A helical minibinder against a SnoaL-like domain-containing protein

The starting design was a 64-residue minibinder with three helices, set against a SnoaL-like domain-containing protein from Alphaproteobacteria. None of these binders was made or assayed, so every structure and binding effect is a prediction.

Target sequence: MNEAIRRRNAGTSRRSALLLPAALASAVTAATAEASPRRRLTLEDRAAIQDLFSAYLWAFDCSDVDGFLDLFTQDAILIGIGRRYETEAAMRDWFLNLLSTRDTAGDVWLHQAGQFRFDGDGSSCVVYAYATHFRLQPATRELGVRSLGYYVNECVKAEGAWKFRRFSINRWDNTTQPWKKPKPWEAPQVE

Starting binder sequence: MTEAELRALDDEEFMRLFERLLKKNGMPGMFGFDIPDDDEEDDFSDEESAELLQKAMRVYASFF

Predicted structure:
Amino acid sequence: MNEAIRRRNAGTSRRSALLLPAALASAVTAATAEASPRRRLTLEDRAAIQDLFSAYLWAFDCSDVDGFLDLFTQDAILIGIGRRYETEAAMRDWFLNLLSTRDTAGDVWLHQAGQFRFDGDGSSCVVYAYATHFRLQPATRELGVRSLGYYVNECVKAEGAWKFRRFSINRWDNTTQPWKKPKPWEAPQVE
Amino acid sequence: MTEAELRALDDEEFMRLFERLLKKNGMPGMFGFDIPDDDEEDDFSDEESAELLQKAMRVYASFF
Repeated sequence: MNEAIRRRNAGTSRRSALLLPAALASAVTAATAEASPRRRLTLEDRAAIQDLFSAYLWAFDCSDVDGFLDLFTQDAILIGIGRRYETEAAMRDWFLNLLSTRDTAGDVWLHQAGQFRFDGDGSSCVVYAYATHFRLQPATRELGVRSLGYYVNECVKAEGAWKFRRFSINRWDNTTQPWKKPKPWEAPQVE
Repeated sequence: MTEAELRALDDEEFMRLFERLLKKNGMPGMFGFDIPDDDEEDDFSDEESAELLQKAMRVYASFF
């Protein structure tokens, strides 16, 4: 009696599997016909995007303004502290004047990014990462974390290279998950 | 006003003060952003404004 019950359950599982194929085939066909003009985000894409972030951090910490500017698309916008930098000239001024501030203060700066989260495909990806600014004052030997922040960046692949199209630096304040908030470039501009 | 007090301002309060300091010191647009007209007056002397601007520049830079 128990043997017949066990065999029936096994047969029922196989028959339940057979009842799924037509529905799955229809869903797959509709999805295939409709959905995929773009390739998926690959492991190689994730590595290249992380290399893009590394290039930014090296350019910043090594004072390489041309290396910094090369990482952006022509239509890129940088956003920080409710202000937008919408031209190459504005981004150049932003970068050079930050470096001038560092040097006038006699500071040594180092930045790191991590905890990457990718939301996109092989053509366009919104990337979230922690942003940490380290400061050393050589005169006092003070060393510490200067800020806790995060990036929300739109990266695009064009002509075989990943570049920043939108770049934002945001303060971390124990807020809601950043990927559940409007992107910084989607908010109304504040004047 | 100290750097700690500047860091305690919310982002908009800080940026409005920073923009006024940049304008007063002949540096509007130095960091590549537009500075709106603002009727809020400050009570800083030219020397106080220059000193405070240096502190504000360090605080601004610390966000990046």

On the binder's second helix, Asp11 formed a salt bridge with target Arg171, while Glu12 and Glu19 paired with target Arg83. The following loop lay against target Tyr85 and Asn97. At the binder's C-terminus, Tyr60 through Phe64 met a largely hydrophobic surface that included target Ile81, Trp94, Leu98 and Trp109.

The R7Q+E19F+F63L substitutions were predicted to reduce affinity for the target sharply. Binder Arg7 had hydrogen-bonded to the backbone of target Arg146, Glu19 had paired with target Arg83, and Phe63 had rested on target Ile81 and Arg171. The variant could not be placed reliably, so its contacts offered no explanation.

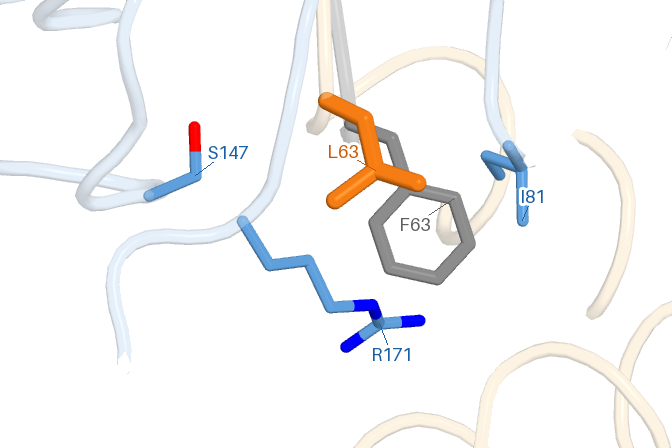
F63L near target Ile81, Ser147 and Arg171, with the old side chain in gray, the new one in orange and target residues in blue. Throughout, dashed lines are the polar contacts of just the one model drawn; the text counts only contacts that most of the models share.

After L9M+Y60R, the binder was expected to hold the target far more loosely than the running best, still the starting design. Binder position 9 had little contact before or after. Tyr60 had hydrogen-bonded to target Tyr85 and Trp94 and touched target Ile81 and Leu98; arginine kept only the Leu98 contact, and the pose shifted. A flexible, charged side chain probably suited this surface poorly.

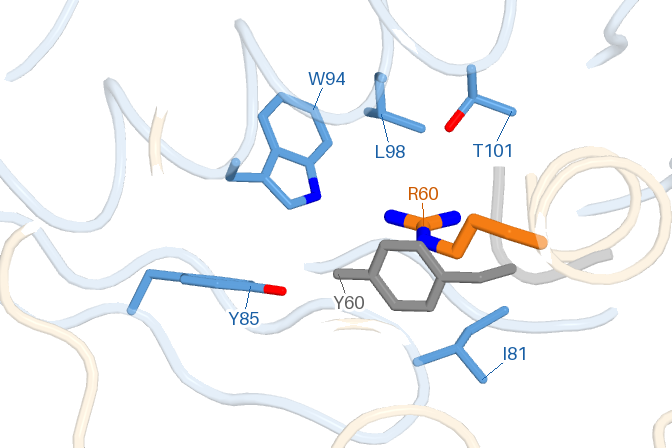
Y60R among target Ile81, Tyr85, Trp94 and Leu98.

Following E12Y, modelled binding was much weaker. Tyrosine removed the charge that had paired binder Glu12 with target Arg83, and no dependable pose emerged. As a lone mutation, it suggested that this salt bridge helped anchor the second helix.

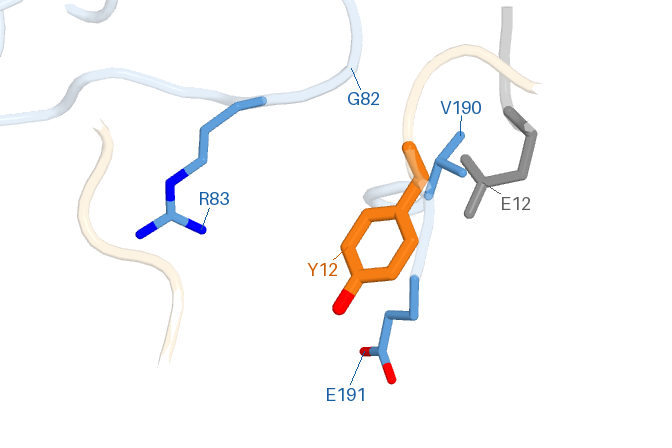
E12Y beside target Gly82, Arg83, Val190 and Glu191.

The L9F+M30L+S62P mutations greatly lowered predicted affinity and left the binder's placement uncertain. Binder Leu9 had grazed target Arg171, Met30 had contacted target Asn97, and Ser62 had leaned on target Arg146 while making a backbone hydrogen bond to target Ser147. Proline, which lacks an amide hydrogen, may have distorted the third helix, though its effect was not isolated.

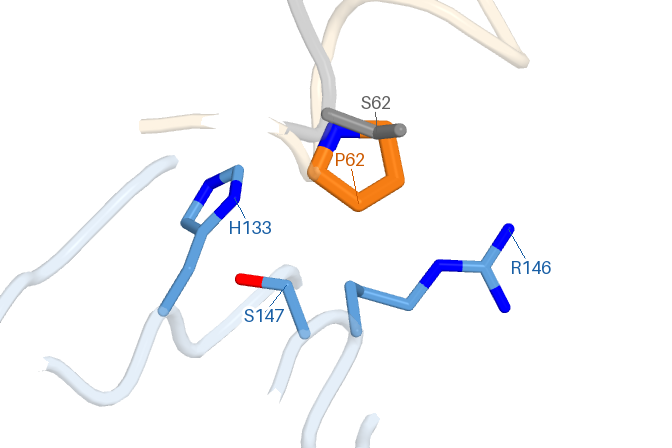
S62P with target His133, Arg146 and Ser147.

After F31Q, the binder was predicted to hold on about as tightly as the running best, and the mutation was not kept. Loop residue Phe31 had lain against target Asn97; glutamine touched target Asp93 and made a backbone hydrogen bond to Asn97. Binder Gly29 gained a bond to target Ser100, while Met15, Met30 and Phe33 lost contacts. Gains and losses apparently balanced.

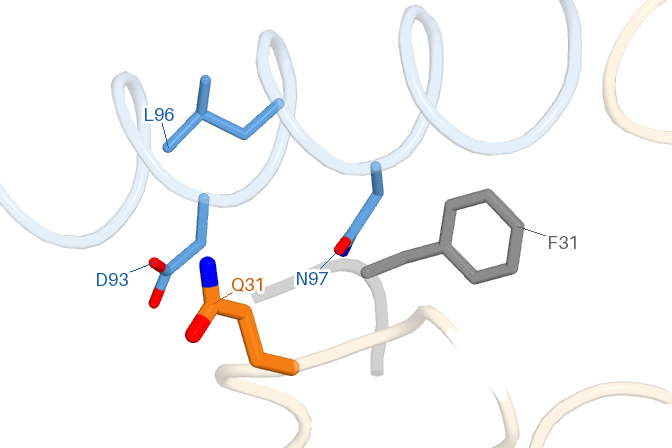
F31Q near target Asp93, Leu96 and Asn97, with the old binder laid onto the new pose.

Following M15P, the binder was computed to bind far more weakly. Its Met15 had sat against target Ile81 and Arg83, whereas proline met target Ile81 and Gly82. The salt bridges from binder Glu12 and Glu19 to target Arg83 disappeared, suggesting that proline disturbed the helix that presented them.

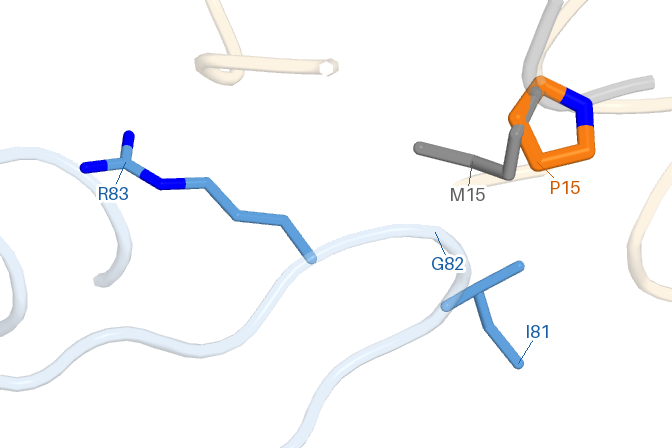
M15P against target Ile81, Gly82 and Arg83.

The A61H substitution cut predicted affinity severely. Binder Ala61 had tucked against target Thr101 and Trp109, and the histidine variant found no convincing pose. An imidazole ring was probably too large for a space that suited a methyl group.

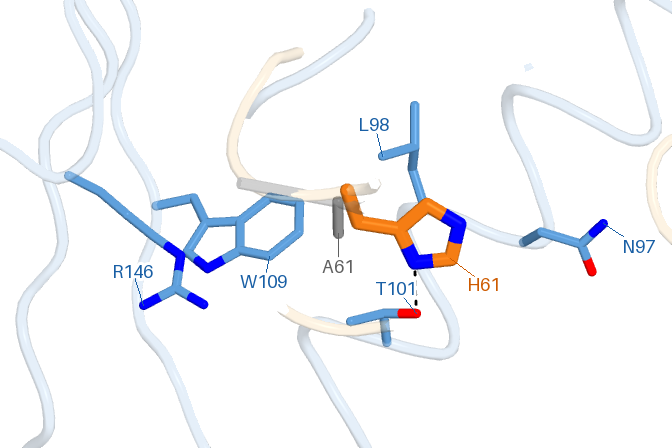
A61H among target Leu98, Thr101 and Trp109.

After E19Y+Y60E, the modelled hold was far looser than that of the running best, with no trustworthy pose. The binder gave up an acid facing target Arg83 and replaced the ring beside target Ile81 and Leu98 with a carboxylate, which is costly to bury. Either change could have been responsible.

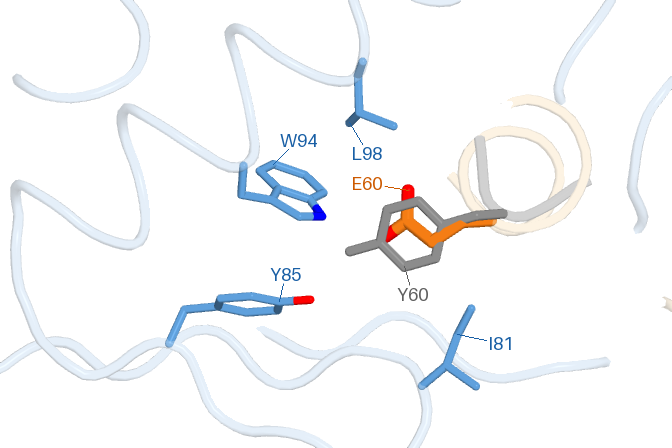
Y60E with target Ile81, Tyr85, Trp94 and Leu98.

Following E12P+A61S+F63L, predicted binding was much weaker. On the binder, Pro12 lost the salt bridge to target Arg83, Ser61 touched target Trp109 but no longer Thr101, and Leu63 added target Ile169 to the existing contacts. The lost charge was a plausible cause, given E12Y, but the other mutations may have contributed.

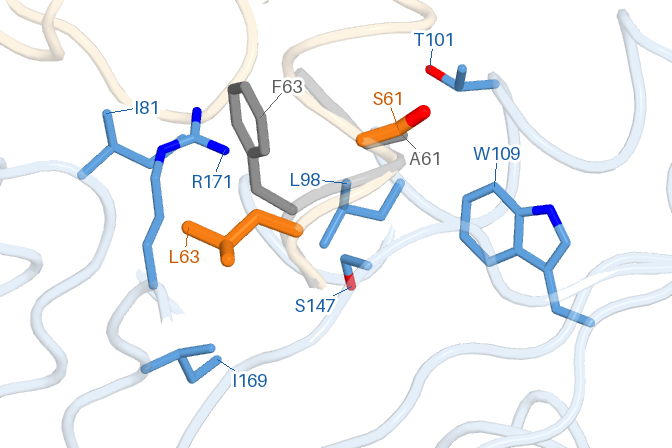
F63L and A61S near target Ile81, Thr101, Trp109, Ile169 and Arg171.

The R58D substitution enhanced predicted affinity for the target. In the binder's third helix, Arg58 had offered only a backbone hydrogen bond to target Arg146. Aspartate formed salt bridges with target Arg135 and Arg146, and matching this positive patch apparently outweighed repulsion from nearby target Asp107. This design became the running best.

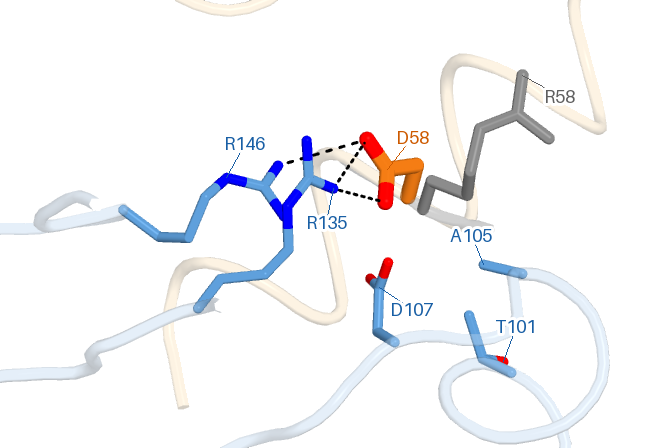
R58D with target Asp107, Arg135 and Arg146.

After E12Y+R16M+E19L, the binder was expected to hold on more loosely than the new running best. Its Tyr12 still touched target Val190, but Met16 and Leu19 made no lasting contact. The salt bridges to target Arg83 were gone, as was that between binder Asp58 and target Arg135, so lost charge pairing seemed the likely cause.

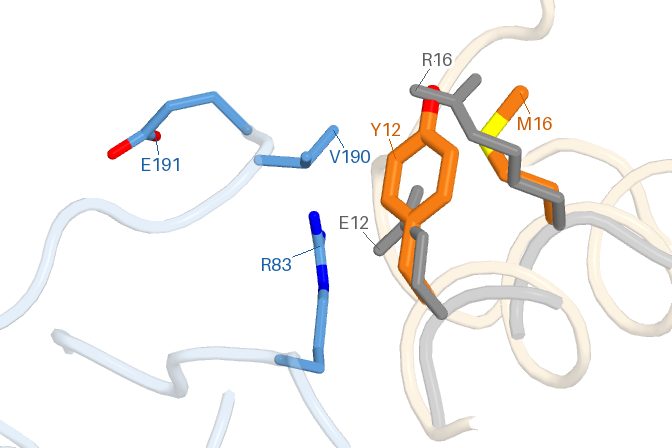
E12Y and R16M beside target Arg83, Val190 and Glu191.

Following E19D+F31Y+F63R, computed binding was far weaker, and the pose was unreliable. The mutations shortened an acid that had reached target Arg83, added a hydroxyl to the ring on target Asn97 and Leu98, and put a positive charge where binder Phe63 had met target Arg171. Repulsion there was plausible but unproven.

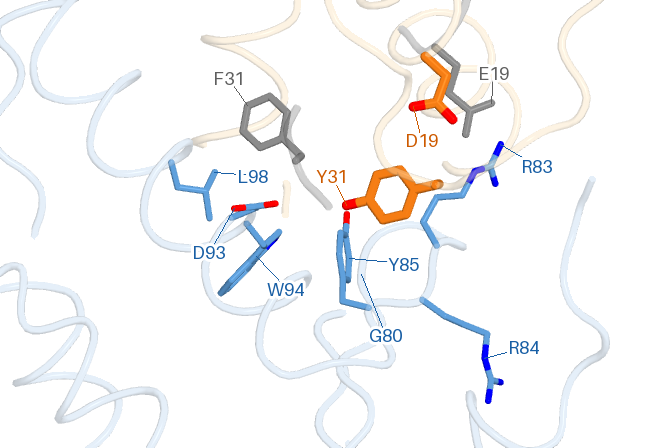
F31Y and E19D near target Arg83, Tyr85, Trp94 and Leu98, with the variant laid onto the earlier design's pose.

The R7Q+F31Y+P36S mutations raised predicted affinity. Binder Gln7 kept a backbone hydrogen bond to target Arg171 and lost the bond to target Arg146, but also removed a positive charge near that arginine. Tyr31 stayed against target Asn97 and Leu98, adding a hydrogen bond to target Thr101 and a backbone bond to target Trp94. Ser36 made no stable contact. Reduced repulsion and the new bonds may each have helped, offsetting losses that included the bond from binder Tyr60 to target Trp94. All three mutations joined R58D in the running best.

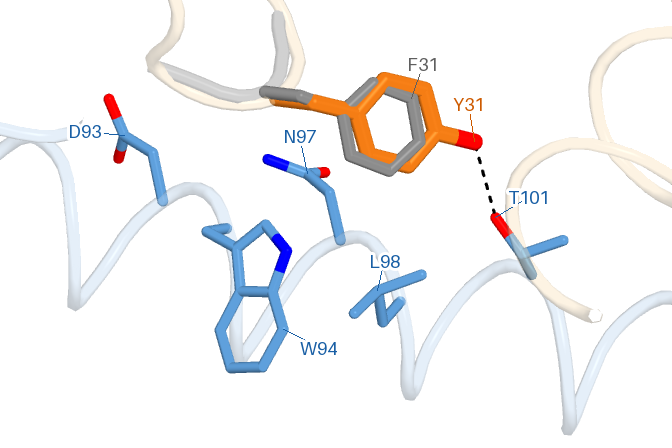
F31Y among target Trp94, Asn97, Leu98 and Thr101.

After D11E+E12L+F63L, the predicted grip was much looser than that of the running best. Binder Glu11 still touched target Ile81 but no longer paired with target Arg171, and Leu12 exchanged the salt bridge to target Arg83 for contact with target Val190. Leu63 kept the partners of phenylalanine. The lost salt bridges probably mattered, and at position 11 the same charge on a longer side chain did not preserve the pairing.

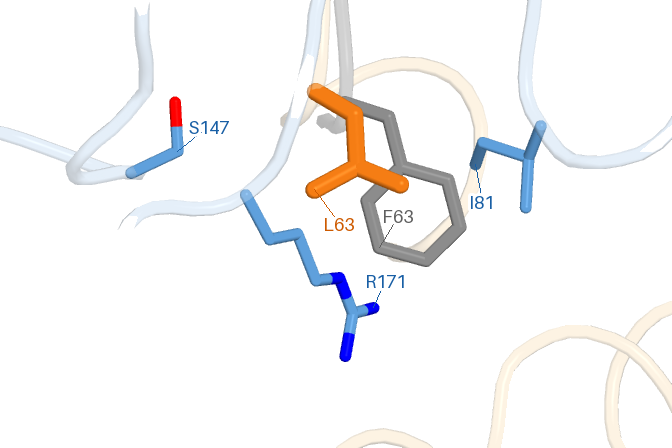
F63L beside target Ile81, Ser147 and Arg171.

Following M57I+D58S+F63W, the binder was modelled to bind more weakly. Its Ile57 settled against target Thr101, and Trp63 added contact with target Ser147. Ser58, however, offered only a hydrogen bond to target Arg146 in place of the salt bridges to target Arg135 and Arg146. Extra packing apparently did not repay the lost charge.

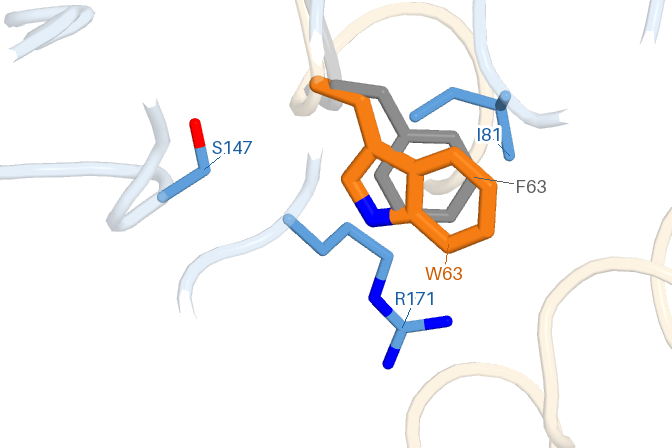
F63W with target Ile81, Ser147 and Arg171.

The M15P+F63R substitutions reduced expected affinity steeply, leaving no credible pose. Binder Met15 and Phe63 had both covered target Ile81. Proline had already been unfavorable alone, and arginine may have added repulsion from target Arg171.

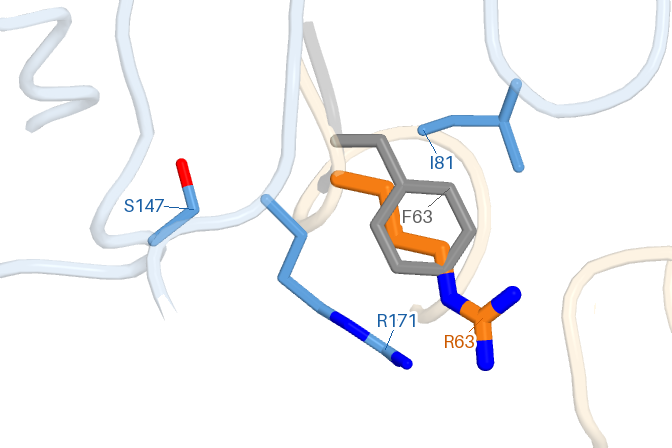
F63R near target Ile81, Ser147 and Arg171.

After M30L+F33M, the binder was predicted to hold the target more tightly than the running best, and both mutations were kept. Binder Leu30 stayed against target Asn97, while the backbone hydrogen bond to that residue passed to binder Tyr31, which lost its backbone bond to target Trp94. Met33 kept contact with target Tyr85 but not Arg83, and binder Tyr60 regained its bond to target Trp94. The loop may have fitted more comfortably, but these exchanges did not clearly explain the gain.

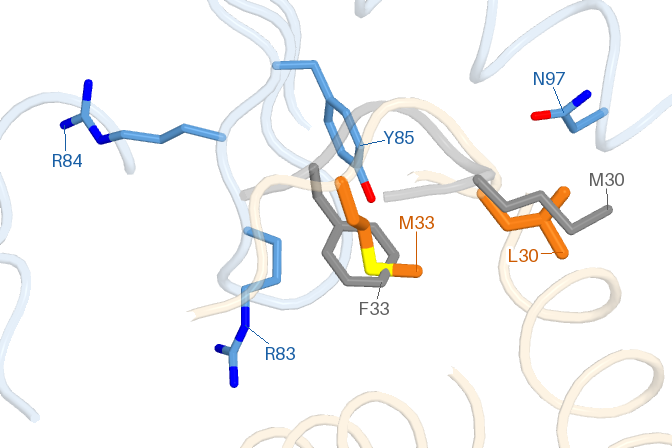
F33M and M30L with target Arg83, Tyr85 and Asn97.

The best design overall therefore carried R7Q+M30L+F31Y+F33M+P36S+R58D. It was predicted to bind far better than the starting design, with a confidently modelled interface.

Final binder sequence: MTEAELQALDDEEFMRLFERLLKKNGMPGLYGMDISDDDEEDDFSDEESAELLQKAMDVYASFF

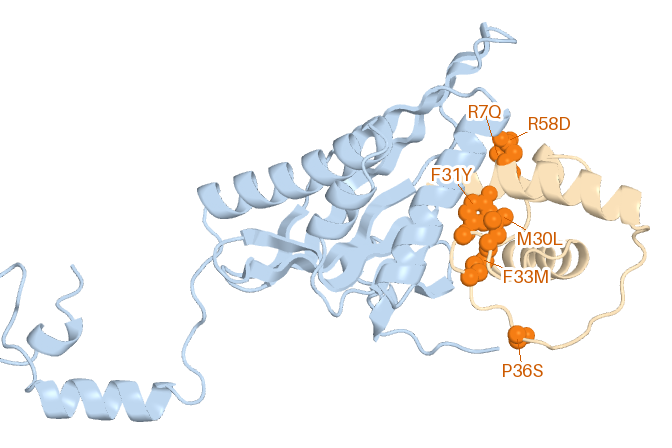
The whole final complex, with the target in pale blue, the binder in pale orange and the side chains that differ from the start as orange spheres.

Taken together, the predictions favored a binder that met the target's arginines with acids: Asp11 for target Arg171, Glu12 and Glu19 for target Arg83, and Asp58 for target Arg135 and Arg146. Only the gain from Asp58 was traced to a single mutation. Against the hydrophobic surface, the best design retained binder Met15, a small Ala61, and aromatic Tyr60, Phe63 and Phe64, although positions 60 and 63 were changed only alongside others and 64 was never varied. The binder's loop was more tolerant, with Leu30, Tyr31 and Met33 favored in combinations, as was a neutral Gln7 in the first helix. The predictions argued against proline in the contacting helices, bulk at position 61, charge at positions 60 and 63, and removal of the acids facing the target's arginines.